# Substitutions in a minibinder against an allene oxide cyclase barrel-like protein

The target is an allene oxide cyclase barrel-like domain-containing protein from Bacteria candidate phyla, possibly represented here by a single domain.

Target sequence: MREVVFALEFRGAAGPVPGSPSERQARSTAPSQTLSPVLGGDGVRARVEPVEGERAVLQSRVERFGDGSFVEDGTIAYGSAGSVTFETLGRGWVGPAPVPGWVVGGVVWTITRGDGAFTGARGIITSNFTVGADGVVIDDHVARLYLP

Starting binder: MEIEFNINFSPEDDFIFSRRALNLLMILEILLSEGKITKEQYREAVKELFKKYKNPKVKRQLRAILKFYEEMQ

Predicted starting complex, target first:
């Protein structure tokens, strides 16, 4: 079992699904990045730096339940290396941000399928995100995956 | 660009950090697995996460992550 760990900041947009008022769809991308942990007396910090490489592309569908909870499923293509398909572990949560019309939230995904270099992948991706009033998404991921 | 994950925060930060807790736990798991923090440092940081958060929905998400990796061994 081989562990693959990375952090990526996705940026993109989310919008309505025609004919489905409880659903949204989203597409976002992230550049190649490294994460460098910094330990100090006041806690743990992360330094995220762009590096040369291909972009990741996320496409997803979100179903909101009206109480601030949601589920999400989708795919992430990690350049030409391969892709993963994911679903939500439990439910995600979203609530109002301090900026009027914006929301913040988080969700945990499990990997249900992988392709290419991610064939047979298992693991967790966490997403902590903001969505602006116009649908602009900023989405910070941390992934810890296991490959056969 | 520098992103700061600070696990020492006041109760007034609970709403904002309840949306970041998932990534903080994952970073701690990664640091432990790579030997960059000790098991004692990890335990203390996780204890502080659960002590500081008030939202039971976020705590349930954190427990689900911990359970997932325990089951993978």
């Amino acid at each position: 079992m081989r562990e693959v760990v990375f952090a990526l900041e996705f940026r993109g947009a989310a919008g309505p699904v025609p004919g489905s008022p409880s659903e949204r769809q989203a597409r976002s991308t992230a550049p190649s990045q490294t994460l460098s942990p910094v330990l100090g007396g006041d806690g743990v910090r992360a330094r995220v730096e762009p590096v040369e490489g291909e972009r990741a592309v996320l496409q997803s569908r979100v179903e909101r339940f009206g109480d601030g909870s949601f589920v999400e499923d989708g795919t992430i293509a990690y350049g030409s290396a391969g892709s993963v398909t994911f679903e939500t572990l439990g439910r995600g949560w979203v609530g109002p941000a301090p900026v009027p019309g914006w929301v913040v939230g988080g969700v945990v995904w499990t990997i249900t399928r992988g392709d290419g270099a991610f064939t047979g992948a298992r693991g967790i991706i966490t997403s902590n995100f903001t969505v602006g009033a116009d649908g602009v998404v900023i989405d910070d991921h941390v992934a810890r995956l296991y490959l056969p | 660009m520098e992103i700061e994950f600070n696990i020492n925060f006041s109760p007034e930060d609970d709403f904002i950090f309840s949306r970041r807790a998932l990534n903080l736990l994952m970073i701690l798991e990664i640091l432990l697995s790579e030997g960059k923090i000790t098991k004692e440092q990890y335990r203390e940081a996780v204890k502080e996460l659960f002590k500081k958060y008030k939202n039971p929905k976020v705590k349930r998400q954190l427990r689900a992550i911990l359970k997932f990796y325990e089951e993978m061994q």

All structures and changes in binding described here come from calculation, not experiment.

## p.Leu31Phe

Leu31, in the binder's first helix, packs against target Pro37. With phenylalanine in its place, predicted affinity increases greatly, and this design becomes the parent. Phe31 keeps the Pro37 contact and also reaches target Leu35, Ser36, Val44 and Ala46, while binder Lys36 comes to rest on Pro37. The aromatic ring probably covers a largely nonpolar patch that leucine only partly fills.

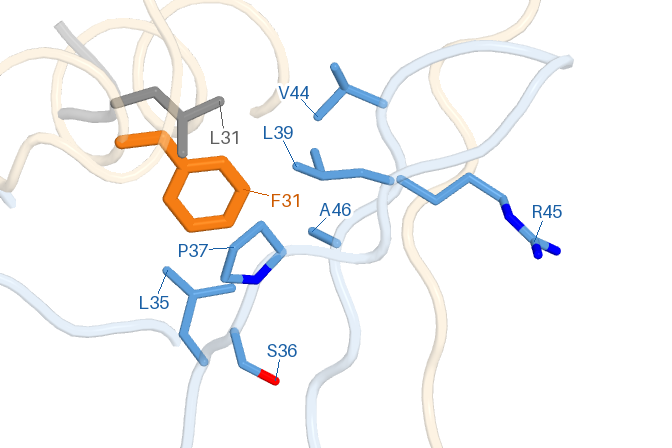
The p.Leu31Phe substitution beside target Leu35, Pro37, Val44 and Ala46, with the old side chain in gray, the new one in orange and target residues in blue. These views use one predicted model apiece and draw its polar contacts as dashes; the discussion ignores those that don't recur across predictions.

## p.Asn6Tyr and p.Phe31Leu

Binder Asn6, in the N-terminal strand, has no stable target contact, whereas Phe31 spans the patch around target Pro37. Changing both is expected to reduce affinity, so the parent stays. Tyr6 packs against target Arg45, but Leu31 retains only Pro37, and binder Lys36 loses its contact. Given the previous result, removal of the ring is the likely cause.

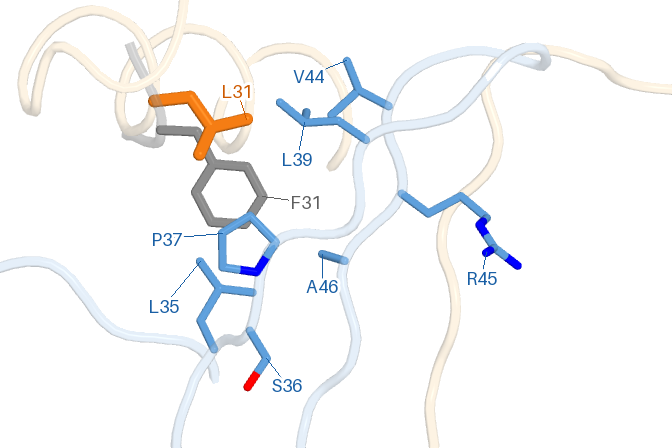
The p.Phe31Leu substitution near target Leu35, Pro37, Val44 and Ala46.

## p.Ser33Asn

Ser33, late in the binder's first helix, hydrogen-bonds to target Glu3. The asparagine variant ranks far lower and is dropped. It has no reliable bound model, so its contacts are unknown. The larger amide may fit poorly where a small hydroxyl group is accommodated.

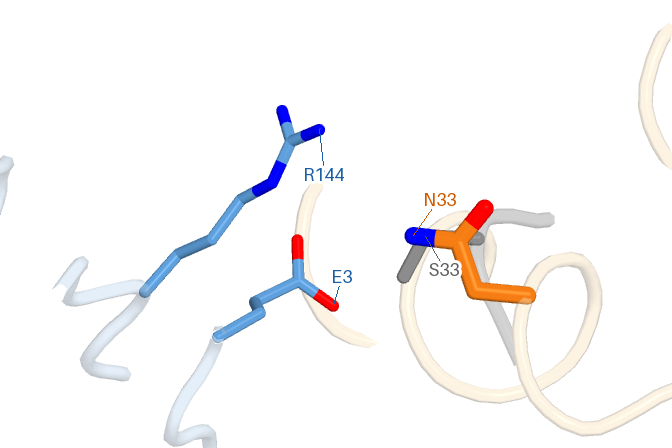
The p.Ser33Asn variant overlaid on the parent's pose, near target Glu3 and Arg144.

## p.Ile27Val and p.Glu29Arg

In the same helix, Ile27 packs against target Ala46 and Val142, and Glu29 forms a salt bridge with target Arg144. The calculation strongly disfavors this pair of substitutions, and the parent is kept. The binder cannot be placed with confidence. Valine offers less nonpolar surface and arginine could repel Arg144, but the two effects cannot be separated.

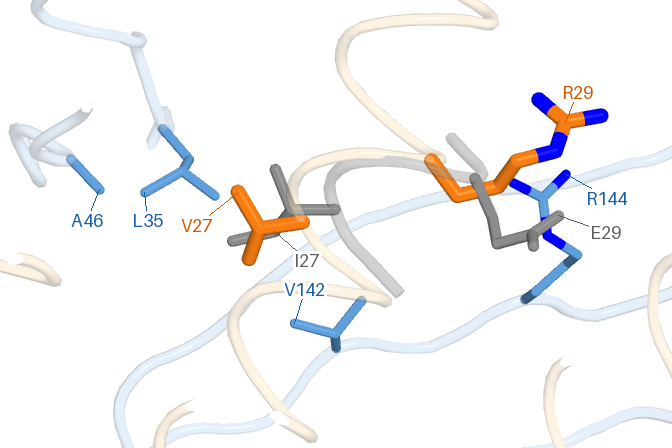
The p.Ile27Val and p.Glu29Arg substitutions with target Leu35, Ala46, Val142 and Arg144.

## p.Glu29Asp and p.Lys57Val

This design shortens Glu29, the partner of target Arg144, and replaces Lys57, which lies against target Trp93 from the binder's third helix. It is predicted to bind much more weakly and is discarded. No dependable pose emerges. Aspartate keeps the charge but has less reach, valine lacks lysine's long chain, and both are less suited to helices, so either could contribute.

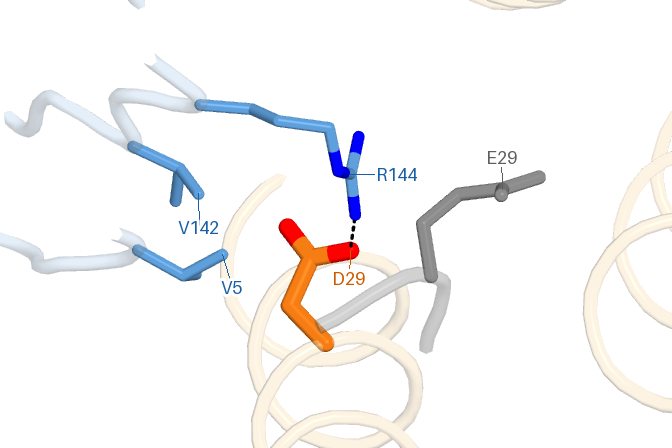
The p.Glu29Asp substitution near target Val5, Val142 and Arg144.

## p.Arg19Gln

Arg19, in the binder's first helix, packs against target Val104 and hydrogen-bonds through its backbone to target Asn128. Glutamine sharply decreases predicted affinity and is not retained. The binding mode becomes uncertain. Since glutamine could make the same backbone bond, arginine's length or charge probably matters.

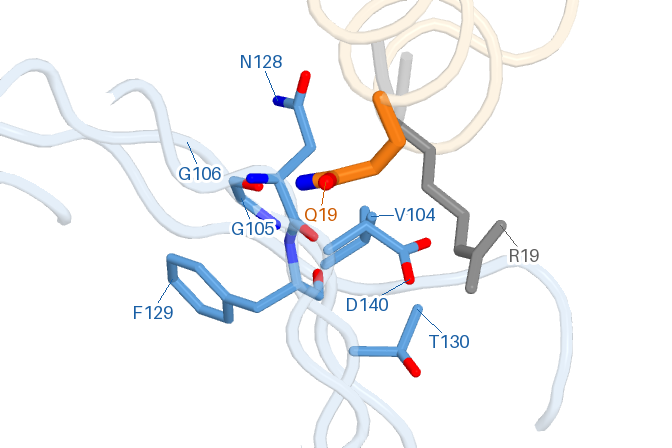
The p.Arg19Gln variant overlaid on the parent's pose, near target Val104, Asn128, Thr130 and Asp140.

## p.Arg20Thr and p.Phe68Lys

Binder Arg20 only grazes target Asn128, while Phe68, in the third helix, packs against target Thr110, Gly123 and Ile124. The double variant ranks far below the parent, which remains in place. No trustworthy complex is obtained. Exchanging a well-packed ring for a charged chain is a plausible cause, although an effect of Thr20 cannot be excluded.

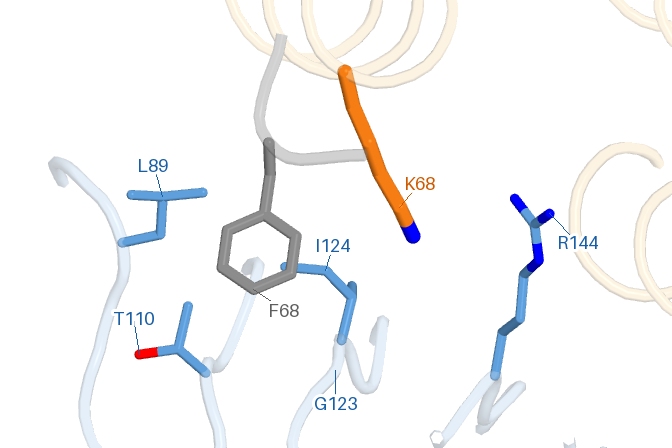
The p.Phe68Lys substitution overlaid on the parent's pose, near target Thr110, Gly123 and Ile124.

## p.Asn23Gln and p.Ala64Tyr

Binder Asn23, midway along the first helix, hydrogen-bonds to target Thr126 and the backbone of Asp140, and its own backbone bonds to Asn128. It also packs against Asn128 and Val142. Binder Ala64, in the third helix, contacts target Leu89. Enlarging both is expected to reduce affinity greatly, and neither change is kept. The pose is unresolved. Glutamine may misalign the hydrogen bonds, or tyrosine may crowd Leu89.

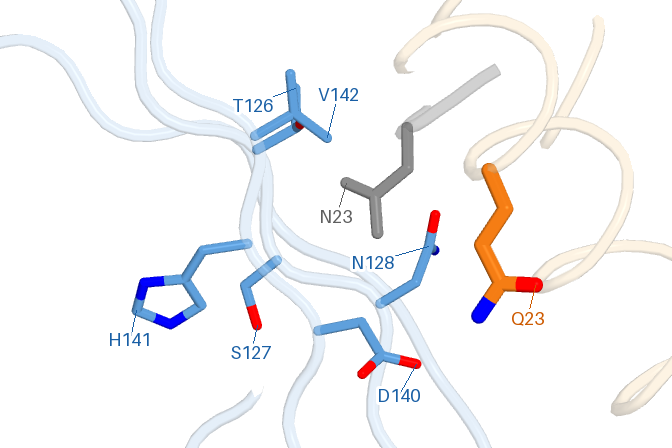
The p.Asn23Gln substitution overlaid on the parent's pose, near target Thr126, Asn128, Asp140 and Val142.

## p.Phe5Met and p.Ala21Asp

Binder Phe5, in the strand, makes marginal contact with target Arg45, and Ala21, in the first helix, brushes target Asn128. Together the substitutions are heavily disfavored by the calculation, leaving the parent unchanged. No reliable pose is found, and such light contacts do not explain the loss. One possibility is that the binder's own fold is disturbed.

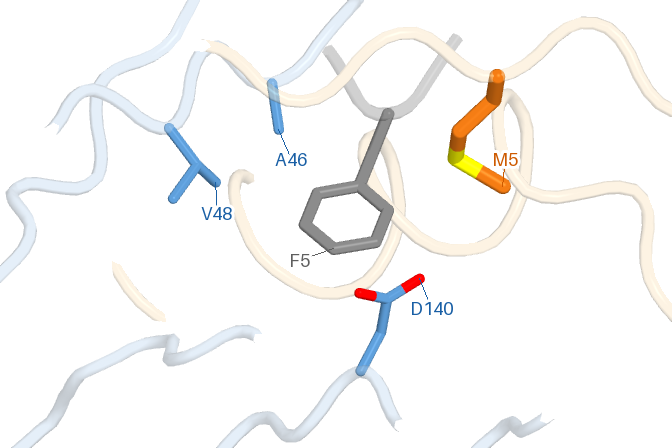
The p.Phe5Met substitution overlaid on the parent's pose, near target Ala46, Val48 and Asp140.

## p.Phe15Val

Phe15, early in the binder's first helix, rests on target Ala97, Pro98 and Val104. With valine, predicted affinity is essentially unchanged, and the parent is retained. Val15 keeps only a faint contact with Val104. The ring's packing here therefore appears to contribute little, unlike that of Phe31.

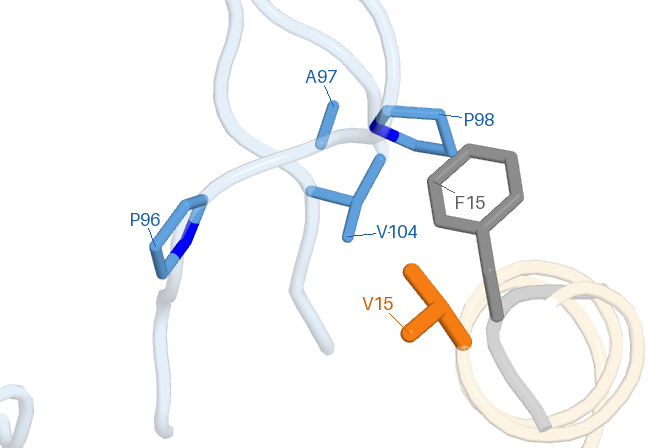
The p.Phe15Val substitution near target Ala97, Pro98 and Val104.

## p.Gln61Asn and p.Ile65Gly

In the binder's third helix, Gln61 hydrogen-bonds to the backbone of target Gly106, and Ile65 packs against target Val108 and Thr126. Shortening both yields a design predicted to bind far more weakly, and it is set aside. Its placement on the target is uncertain. Glycine removes nonpolar packing and tends to destabilize helices, while asparagine may fall short of Gly106. Either could account for the result.

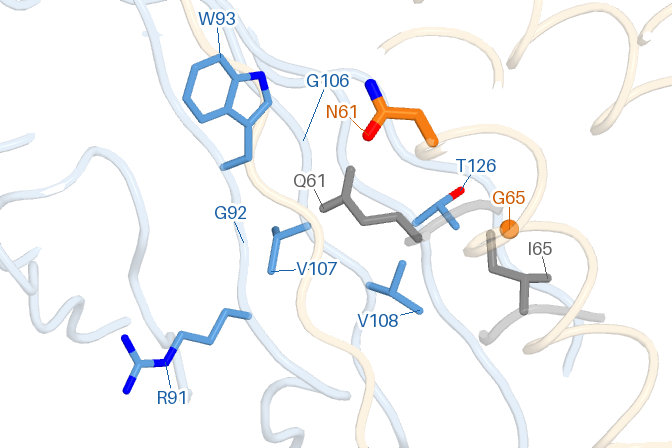
The p.Gln61Asn and p.Ile65Gly variant overlaid on the parent's pose, near target Gly106, Val108 and Thr126.

## p.Arg19His and p.Asn55His

Histidine replaces both Arg19, which contacts target Val104 and Asn128, and Asn55, a binder loop residue with no persistent target contact. Predicted affinity decreases steeply, so the parent stands. His19 packs against target Gly105, Gly106 and Asn128 and hydrogen-bonds to Asn128 and the Gly106 backbone. Binder Ile16 picks up Val104, and His55 makes no lasting contact. The added contacts do not explain the decline. As with glutamine, losing arginine's length or charge may be responsible, though His55 could contribute.

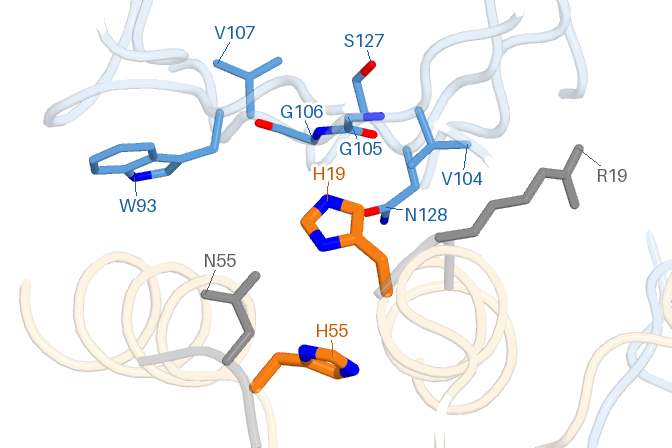
The p.Arg19His and p.Asn55His substitutions with target Val104, Gly105, Gly106 and Asn128.

## p.Asn8Pro and p.Asn23Asp

Binder Asn8, in a loop, lightly touches target Asp42 and Gly43, while Asn23 bonds to target Thr126, Asn128 and Asp140. This design ranks lower and is not carried forward. Pro8 has no stable contact. Asp23 bonds to Asn128 and packs against Val142, but the Thr126 and Asp140 bonds disappear. Binder Phe15 and Ile16 gain packing, whereas Leu22 loses target Val107 and Phe31 loses target Leu35 and Ser36. Aspartate cannot donate a side-chain hydrogen bond, which may loosen the helix's seating, although the effect of Pro8 is not isolated.

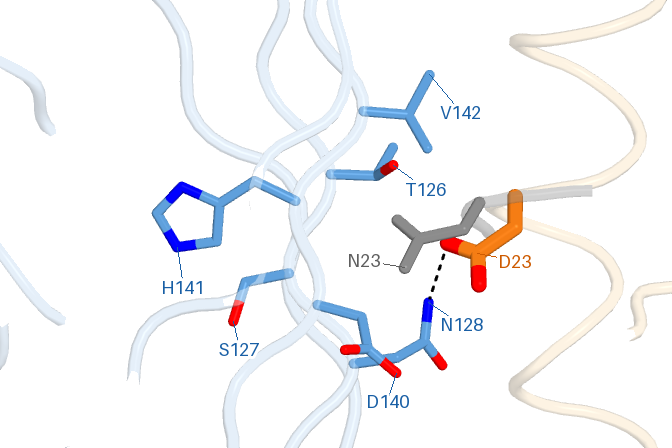
The p.Asn23Asp substitution near target Thr126, Asn128, Asp140 and Val142.

## p.Glu2Lys

Glu2, at the binder's N-terminus, makes only slight contact with target Arg47. After charge reversal the design ranks about level with the parent, which is kept. Lys2 has no consistent partner. Binder Met72 gains target Arg122, and binder Arg19 loses target Val104. Charge at position 2 appears to matter little.

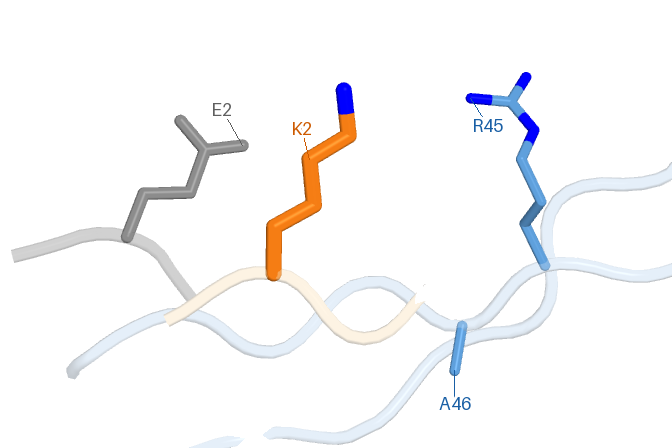
The p.Glu2Lys substitution near target Arg45 and Ala46, with the parent overlaid on the new pose.

## p.Asn23Tyr and p.Met72Tyr

Tyrosine replaces Asn23, with its hydrogen-bond network, and Met72, which packs against target Tyr146 from the end of the binder's third helix. A large decrease in affinity is predicted, and the parent is retained. The modelled complex is unreliable. All the Asn23 replacements rank lower, suggesting a need for a compact amide, but each comes with a second substitution.

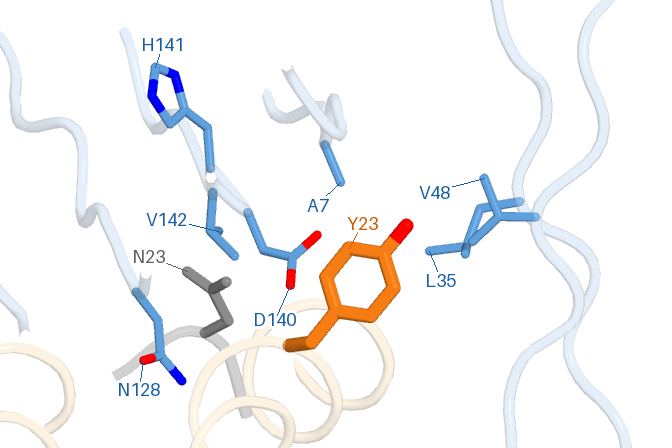
The p.Asn23Tyr substitution with target Leu35, Asn128, Asp140 and Val142.

## p.Met1His and p.Glu2Trp

Binder Met1 skims target Glu9 and Val48, and Glu2 skims target Arg47. Replacing both has no appreciable effect on predicted affinity, and neither substitution is adopted. His1 and Trp2 form no lasting target contacts, consistent with a loosely held terminus.

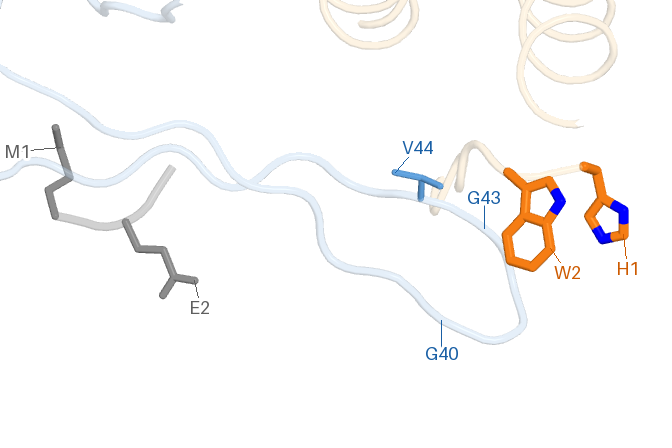
The p.Met1His and p.Glu2Trp substitutions near target Gly40, Gly43 and Val44, with the parent overlaid on the new pose.

## p.Met26Asn and p.Val58Ile

Met26, in the binder's first helix, packs against target Ile124, Thr126, Val142, Ala143 and Arg144. Val58, in the third helix, has no regular target contact. The double variant is predicted to bind more tightly and becomes the parent.

Asn26 packs against Thr126 and Val142 and hydrogen-bonds to Thr126 and the Val142 backbone, while Ile58 remains off the interface. Binder Ala21 gains a backbone bond to target Asn128, binder Asn23 gains packing on Thr126, and binder Ser33 switches from target Glu3 to Arg144. The Glu29 salt bridge is lost, as is the contact of binder Leu22 with target Val108. The amide of Asn26 plausibly satisfies polar groups that methionine only covers, but Ile58 may also help from within the binder.

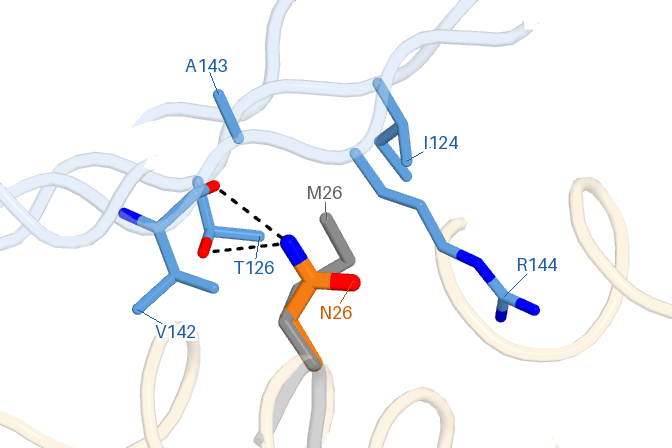
The p.Met26Asn substitution near target Ile124, Thr126, Val142 and Arg144.

## The final design

The best design carries p.Met26Asn, p.Leu31Phe and p.Val58Ile. It ranks far above the starting binder, and its interface is modelled with confidence.

Final binder: MEIEFNINFSPEDDFIFSRRALNLLNILEIFLSEGKITKEQYREAVKELFKKYKNPKIKRQLRAILKFYEEMQ

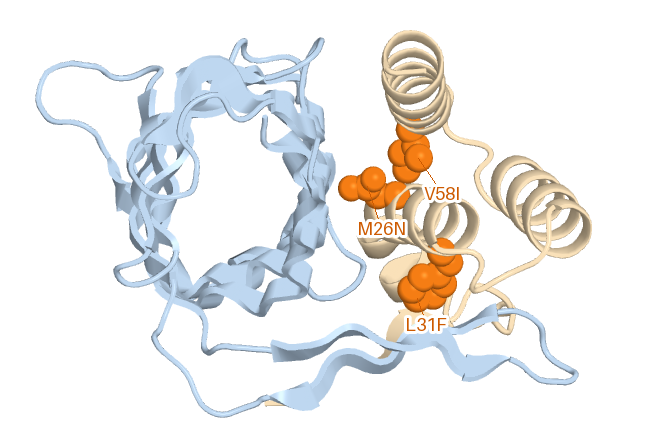
The final complex, with the target in pale blue, the binder in pale orange and the substituted side chains as orange spheres.

## What the predictions favor

The binder's first helix carries much of the interface. The clearest preference is for an aromatic ring at position 31, covering target Leu35, Pro37, Val44 and Ala46. Compact amides at positions 23 and 26 suit target Thr126 and the backbone of Asp140 and Val142, although this evidence comes from paired substitutions. Single substitutions support keeping Arg19 and the small Ser33.

Paired substitutions also suggest preserving nonpolar packing by binder Ile27 on target Ala46 and Val142, and by the third helix's Ile65 and Phe68 around target Val108, Thr110 and Ile124. Binder positions 1, 2 and 15 tolerate the changes tested, and the Glu29 salt bridge appears dispensable, even though both designs that replace Glu29 rank far lower.

The predictions argue against shrinking these nonpolar anchors, introducing charge at position 68, or enlarging or charging position 23. Additional contacts alone, as with His19, do not ensure higher predicted affinity.